Student: The target is corrinoid adenosyltransferase from Bacilli: MKVYTKGGDKGKTSLIGGKRVNKGNKRVEAYGTTDEINSQVGLSICEVKELRNSQELVAELTEVQNYLFDCGTDLANVSDEMPFMITSEHIKWLEDRIDGHTEKLPKIERFILPGGNKASCQLHIARTITRRAERAVASLIEEEEIPTDAFKFLNRLSDYFFVVARLANVLGEEEEHFYERSKIVFH

The starting antibody Fv, with heavy (HC) and light (LC) chains each numbered sequentially, is: VH: EVQLVESGPALVKPTQTLTLTCSFSGFPDPDEVRSVSWIRQPPGKALEWLALISTPDDSEYITYSSSLKTRLTISKDTSKSQVVLTMTNMDPVDTATYYCARDELYESRQTMYFDLWGRGTLVTVSS VL: QPVLTQPPSASGTPGQRVTISCSGSSSNFDDLDISWYQQVPGTAPKLLIYGNYDRASGVPDRFSGSKSATSASLAISGLQSEDEADYYCAAFLLGGGSIHVFGGGTKLTVL

Backbone model:
Amino acid sequence: MKVYTKGGDKGKTSLIGGKRVNKGNKRVEAYGTTDEINSQVGLSICEVKELRNSQELVAELTEVQNYLFDCGTDLANVSDEMPFMITSEHIKWLEDRIDGHTEKLPKIERFILPGGNKASCQLHIARTITRRAERAVASLIEEEEIPTDAFKFLNRLSDYFFVVARLANVLGEEEEHFYERSKIVFH
Amino acid sequence: EVQLVESGPALVKPTQTLTLTCSFSGFPDPDEVRSVSWIRQPPGKALEWLALISTPDDSEYITYSSSLKTRLTISKDTSKSQVVLTMTNMDPVDTATYYCARDELYESRQTMYFDLWGRGTLVTVSS
Amino acid sequence: QPVLTQPPSASGTPGQRVTISCSGSSSNFDDLDISWYQQVPGTAPKLLIYGNYDRASGVPDRFSGSKSATSASLAISGLQSEDEADYYCAAFLLGGGSIHVFGGGTKLTVL
């Protein structure tokens, strides 16, 4: 089993009378970005484990790392021979975790700036990398069959990172940073 | 079952002030309608956002389209579960269907979209 | 303020897949989340897609959204005659200008 695809070995494909744009770059970018997310989660765990009462969040983020590895495997898989590892159950798991954490978080009254303690900052970086991965995968949907559940997982995962970045500030007793120029109040 | 319903005059003379009302109907708790925008659409033309009022508690946040802000006032009457828009100095180019819509928050993306629209009310400004 | 540019028209035949583009003039388009609205002639707009990709309740799977750094797209697969409508993209922005912006709209004709 390969944890790394040779998607780049397919290179450019010529069309009649011209050259095709290199589609392998988009799939390699998607796979590589999931590896980048996973590395960022590892760094986030280093900061999260220093917070009080963080043991359950650390275990949760470690499970996310396992699912990110599986997600990358699915995205790298150009074969129809094996069932995809990421399923609707993984997406539901994320949604259940989001809902559970959100119940314990203060209601959002203003727009939040990414910030606070180091753990929260690192989780916000994971969030933004995940949004970049989503866009890379979304562009593939227009051109080829891709694992739908892996895409849905990445889409939900960015929402998850927002929630746990807030949780990291709560666990560290750090105030949230608000966008002062909005003047929009939600609650 | 839940609805936003626009009401106001169908015909307005130039220079008059238009007053439009957005009523909340069928909501279990009308105070859960926290953010409302007004949007207009001239016949055959694109949608144009006009104003927002957000009232999560007793406080208000209000913002207007930058091009129309001197002509617009938005307010909320919580006792009647209504949002009111006034637009001064009406001109024939302001002939449009006026919609109210609920602004819904996507918390984790910190963005807003319109998840519920009124049916719209056509306002004609005579020439 | 970003300007959201849509083609003024699009067309397809039943069963085909059609896409409607929404491109931004602003360097920060990559950070925007796009919503999509369907307006059947004579009716109010209806939410189809929010957050670039998420379908509103009751919207069929054949509607989907995509997003890149400079553009967004609405795709309609298995085109049906009732899909004939105007389609608008929209963005939300924090800042000192207008906080909601609509594209110019695309009239979709089903042939």

Tutor: All structures and outcomes here are computed predictions, not measurements.

Student: Does HC Q110L retain, exceed or fall short of the starting design's binding?

Tutor: It falls far short in the prediction. HC Gln110 packs against target Phe111, Ile112 and Phe162 and hydrogen-bonds to the Ile112 backbone. Leucine's side chain cannot make such a bond, and no reliable pose emerges, so glutamine may be a polar anchor among these hydrophobic residues.

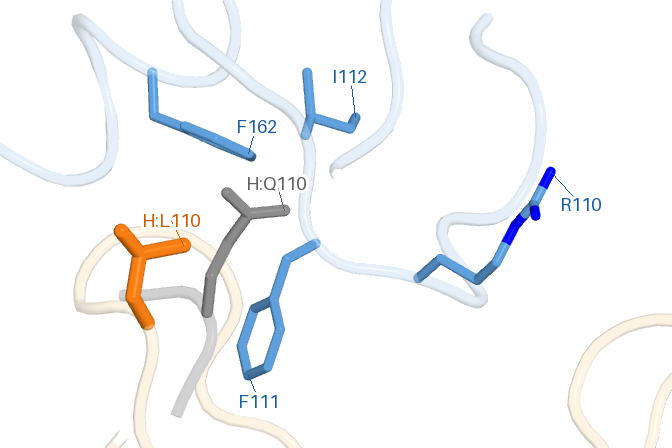
HC Q110L near target Phe111, Ile112 and Phe162, with the old side chain gray, the new one orange and the target's residues blue. Each close-up shows one of several predicted models, with close polar atoms joined by dashes; a bond that most other predictions lack is treated as absent in the text.

Student: Which binds more tightly, the LC D30G plus G95Y variant or the running best?

Tutor: The running best, as modelled. Glycine gives up LC Asp30's salt bridge with target Arg135, while LC Tyr95 finds no lasting contact. The pose also moves, so the lost bridge may be only part of the cause.

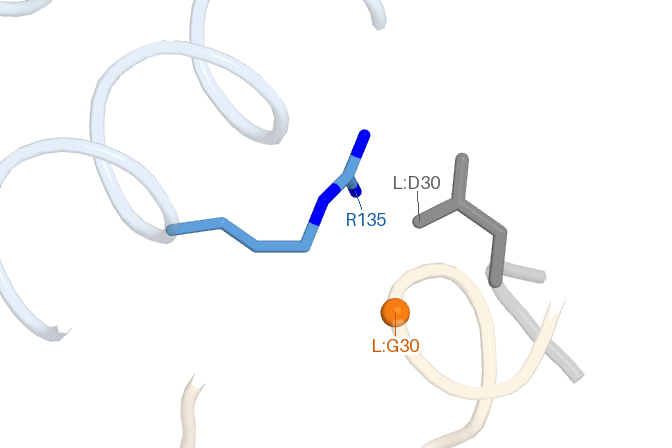
LC D30G beside target Arg135.

Student: Does HC R109K make the binder stick better?

Tutor: No, predicted binding stays roughly level. Lysine keeps the salt bridge to target Asp159 and a hydrogen bond to Asn155, but drops arginine's links to Glu134 and Ser158. A positive charge reaching Asp159 seems to be enough. Arginine stays.

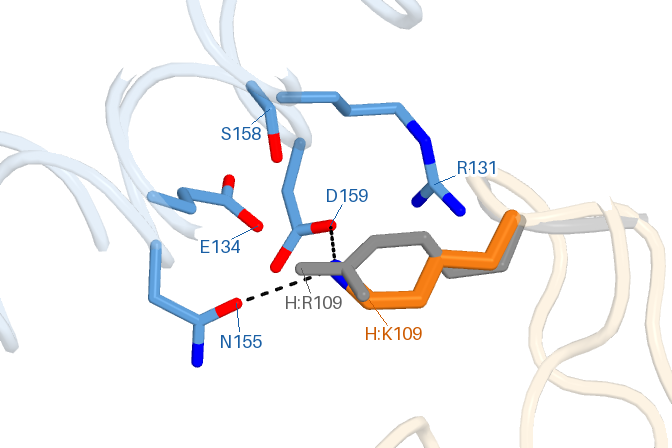
HC R109K among target Arg131, Glu134, Asn155, Ser158 and Asp159.

Student: Does HC Y106R with LC Y53W match, beat or trail the running best?

Tutor: It is predicted to trail. HC Arg106 replaces tyrosine's hydrogen bond to target Asp159 with a salt bridge, but sits near the like-charged target Arg156, and HC Arg109 loses its own Asp159 bridge. LC Trp53 adds contact with target Arg135 and a hydrogen bond to Glu134. Crowded positive charges may outweigh those gains, though neither mutation is isolated.

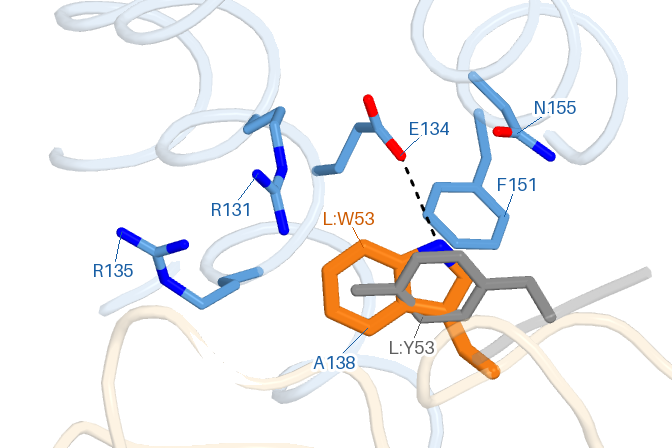
LC Y53W near target Glu134, Arg135, Ala138 and Phe151.

Student: Which holds tighter, LC F92Y plus I99L or the running best?

Tutor: The prediction favors the running best. LC Tyr92 rests on target Phe111 as phenylalanine does, and LC Leu99 loses a faint touch on target Ile184. These small differences explain little, but the pose shifts and HC packing on target Ile112, Ile184 and Phe186 thins.

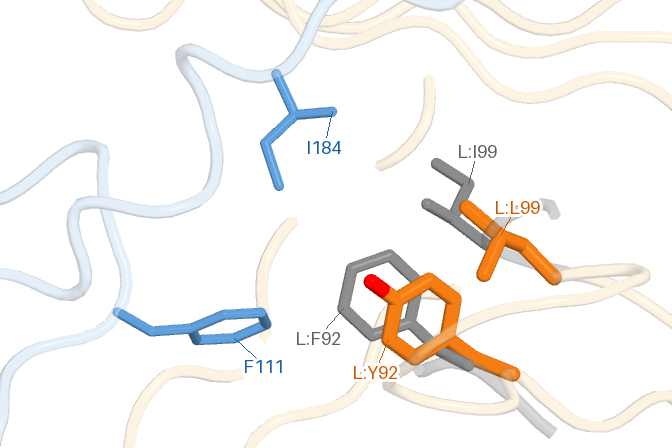
LC F92Y and I99L with target Phe111 and Ile184.

Student: Does LC Y53M with D54E help binding?

Tutor: Yes, predicted binding improves, making this the running best. Flexible LC Met53 keeps tyrosine's contact with target Phe151 and trades Glu134 and Ala138 for Asn155. LC Glu54 exchanges a hydrogen bond to target Asn155 for a salt bridge with Arg156, despite nearby Asp159. Its longer reach plausibly helps, but the pair shares the credit. Elsewhere, HC Arg34 and Ser35 engage target Val185, while LC Asp30 loses its bridge.

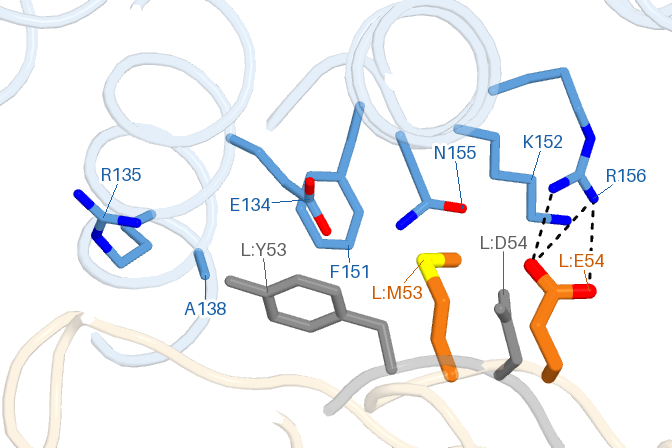
LC Y53M and D54E near target Phe151, Asn155 and Arg156.

Student: Does HC P56L with LC M53Y and L94R retain, exceed or fall short of the running best's binding?

Tutor: It falls short in the model. HC Leu56 meets target Val185 just as proline does. LC Tyr53 swaps target Asn155 for Ala138, and LC Arg94 keeps target Phe111 but leaves Tyr179. LC Ser68 also comes off target Ala138 and Ser139. No single mutation can be blamed.

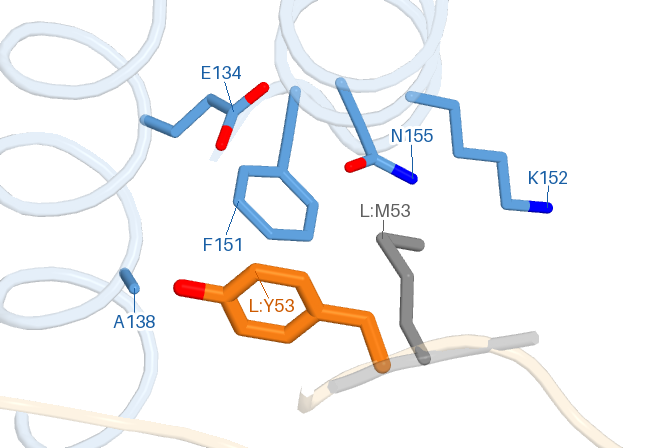
LC M53Y near target Ala138, Phe151 and Asn155.

Student: Which binds more tightly, HC S108T, Q110F and T111M together, or the running best?

Tutor: The running best, by a wide predicted margin. HC Thr108 preserves serine's contacts, and HC Met111, like threonine, only grazes target Phe111. HC Phe110 adds packing on target Pro114 but loses the hydrogen bond to the Ile112 backbone. Given the leucine result, that loss is my main suspect.

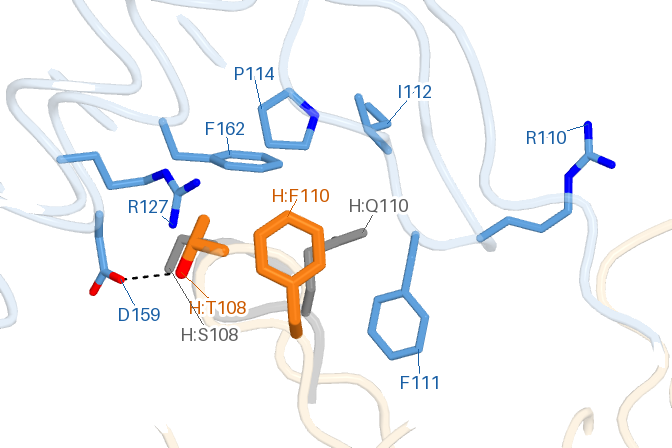
HC Q110F and S108T near target Ile112, Pro114, Asp159 and Phe162.

Student: Do HC R34K and S35F with LC I99L improve the grip?

Tutor: No, computed binding worsens. HC Lys34 merely leans on target Glu109, losing arginine's salt bridge there and its packing on Val185 and Phe186. HC Phe35 loses serine's hydrogen bond to the target Val185 backbone, and LC Leu99 again has no stable partner. The pose shifts, apparently loosening the hold on the target's C-terminal tail.

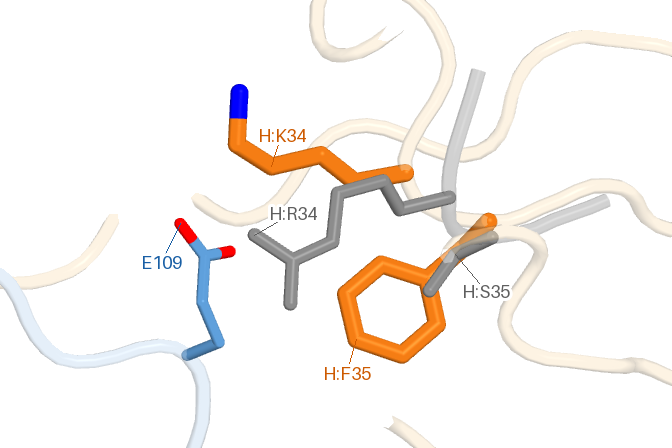
HC R34K and S35F near target Glu109, with the old binder laid onto the new pose.

Student: Do HC L52N and S54K with LC D31H match, beat or trail the running best?

Tutor: They roughly match it in the prediction, and are not kept. HC Asn52 and Lys54 both abandon target Ile184, and HC Ser54's hydrogen bond to the Val185 backbone disappears. LC His31, like aspartate, only skims target Arg131 and Arg135. The pose moves, and the contacts don't explain why these losses cost so little.

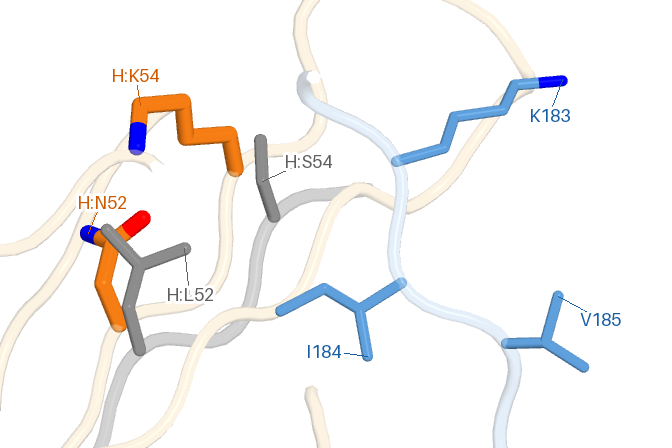
HC S54K and L52N near target Lys183, Ile184 and Val185.

Student: Which holds tighter, HC T55S and S108A with LC M53Y, or the running best?

Tutor: Neither; their predicted binding looks equivalent, so nothing carries forward. HC Ala108 still packs on target Asp159 and Phe162 without serine's hydrogen bond, suggesting that bond is dispensable. HC Ser55 loses only a marginal touch on target Val185, and LC Tyr53 covers target Phe151 and Asn155 as methionine does.

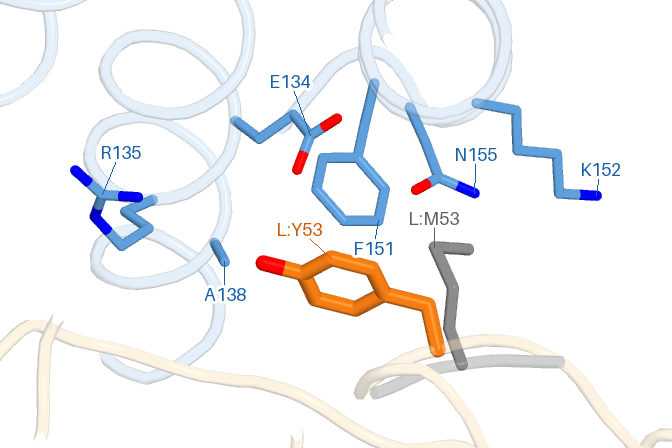
LC M53Y beside target Phe151 and Asn155.

Student: Does HC S108Y make the binder stick better?

Tutor: Yes, it improves predicted binding and becomes the running best. Tyrosine gives up the hydrogen bond to target Asp159 but still packs there and on Phe162. It also reaches target Ile98 and Val163 and hydrogen-bonds to Thr102. The ring probably fills hydrophobic space that smaller side chains leave empty, with a partner waiting for its hydroxyl.

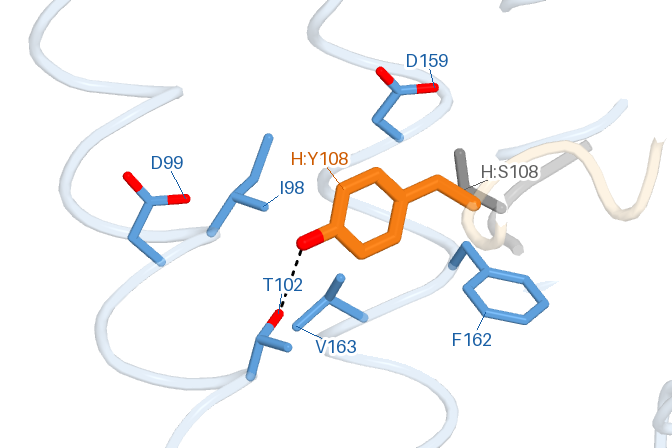
HC S108Y among target Ile98, Thr102, Asp159, Phe162 and Val163.

Student: Does HC P56L alone retain, exceed or fall short of the running best's binding?

Tutor: It retains it, as modelled. Proline and leucine both rest on target Val185, so the larger side chain seems to add nothing. Proline stays.

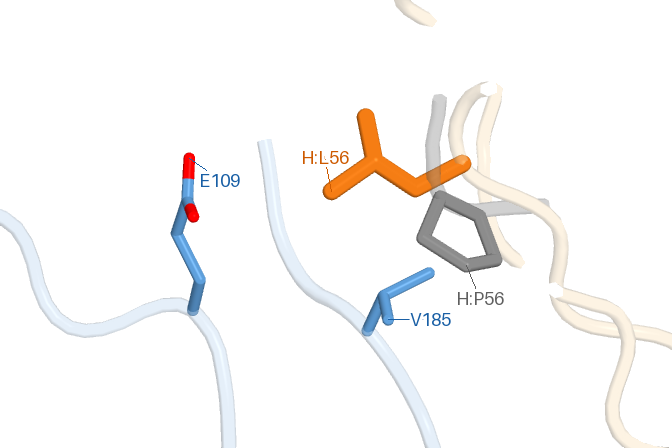
HC P56L near target Glu109 and Val185.

Student: Which binds more tightly, HC S35V and T55S with LC L94R, or the running best?

Tutor: The variant, in the prediction, so it becomes the running best. HC Val35 loses the hydrogen bond to target Val185, HC Ser55 has no steady contact, and LC Arg94 keeps target Phe111 and Tyr179 but leaves Ser182. The gain may be indirect: HC Tyr61 now hydrogen-bonds to the target Arg181 backbone, and LC Ser98 to target Ser182. L94R also appears in an earlier losing round, so I can't single it out.

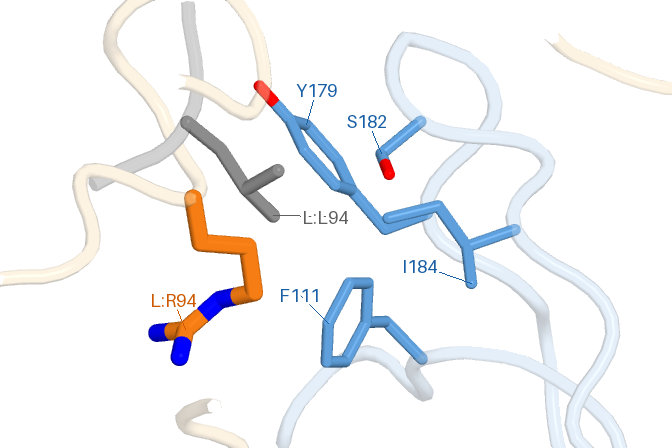
LC L94R near target Phe111, Tyr179 and Ser182.

Student: Does HC S54M help binding?

Tutor: No, predicted binding gets worse. Methionine spreads over target Ile184, Val185 and Phe186, but forfeits serine's hydrogen bond to the Val185 backbone. HC Leu52 also leaves target Ile184, and HC Tyr61 loses its Arg181 bond. Since the lysine variant loses serine's bond at little cost, disturbing these neighbors may matter too.

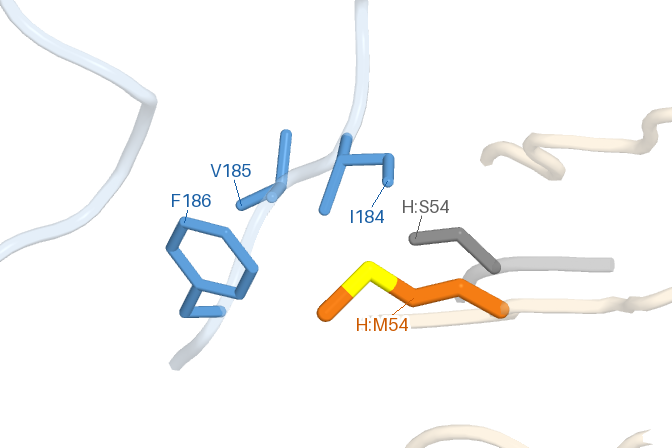
HC S54M beside target Ile184, Val185 and Phe186.

Student: Does HC S54F with E60W match, beat or trail the running best?

Tutor: It trails in the model. HC Phe54 covers the same target residues as methionine, and the same Val185 and Arg181 hydrogen bonds vanish. HC position 60 has no lasting contact as glutamate or tryptophan. The resemblance points to hydrophobic bulk at HC 54 as the likelier cause.

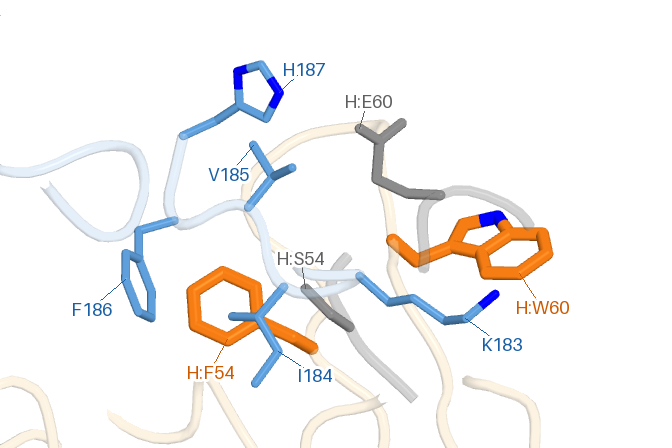
HC S54F and E60W near target Ile184, Val185 and Phe186.

Student: Which holds tighter, HC Y61V with LC G95S and S98Y, or the running best?

Tutor: The running best, by a large predicted margin. HC Val61 loses tyrosine's bond to target Arg181 and all its packing along Ser182, Lys183 and Ile184. LC Tyr98 trades the hydrogen bond to target Ser182 for packing on Phe111 and Tyr179, while LC Ser95, like glycine, just brushes Tyr179. Other residues slip off target Ile184 too, so the mutations together probably unseat the tail.

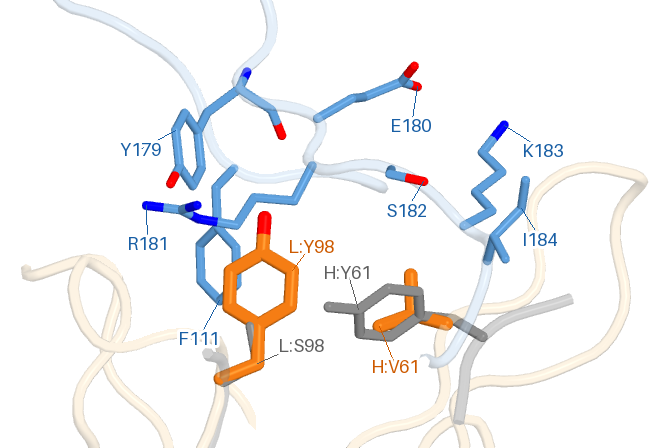
HC Y61V and LC S98Y near target Phe111 and the stretch from Tyr179 to Ile184.

Student: Which design is best overall?

Tutor: The one carrying HC S35V, T55S and S108Y with LC Y53M, D54E and L94R. Its modelled interface is confident, and it is predicted to bind far better than the start: VH: EVQLVESGPALVKPTQTLTLTCSFSGFPDPDEVRVVSWIRQPPGKALEWLALISSPDDSEYITYSSSLKTRLTISKDTSKSQVVLTMTNMDPVDTATYYCARDELYEYRQTMYFDLWGRGTLVTVSS VL: QPVLTQPPSASGTPGQRVTISCSGSSSNFDDLDISWYQQVPGTAPKLLIYGNMERASGVPDRFSGSKSATSASLAISGLQSEDEADYYCAAFLRGGGSIHVFGGGTKLTVL

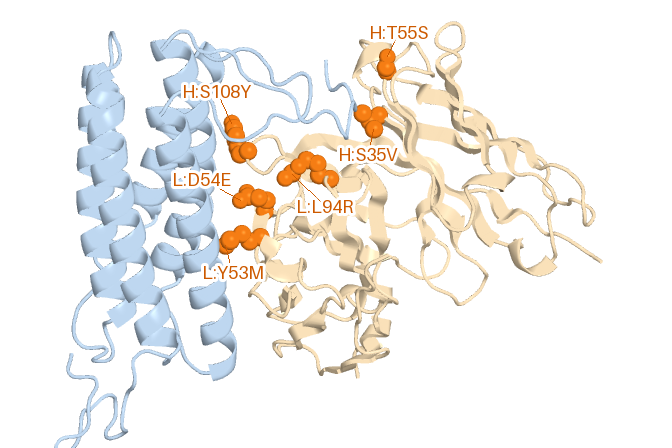
The final complex, with the target pale blue, the binder pale orange and side chains that differ from the start as orange spheres.

Student: What does this target want from a binder?

Tutor: The predictions favor glutamine at HC 110, bonded to the target Ile112 backbone, and tyrosine at HC 108, reaching target Ile98, Thr102 and Val163. Target Asp159 suits a positive charge at HC 109, with tyrosine beside it at HC 106. Acidic residues at LC 31, 33 and 54 pair with target Arg135, Arg131 and Arg156, while LC Met53 covers target Phe151. Along the target's tail, the models favor HC Tyr61, a small polar HC Ser54 and LC Ser98, with LC Phe92 spanning target Phe111 and Ile184.

They disfavor hydrophobic replacements at HC 110 or 54 and, less certainly, a second arginine near target Asp159 or a shorter side chain at HC 61. Extra packing seems to pay when it fills open space and finds a polar partner, but not when it displaces hydrogen bonds to the target's backbone.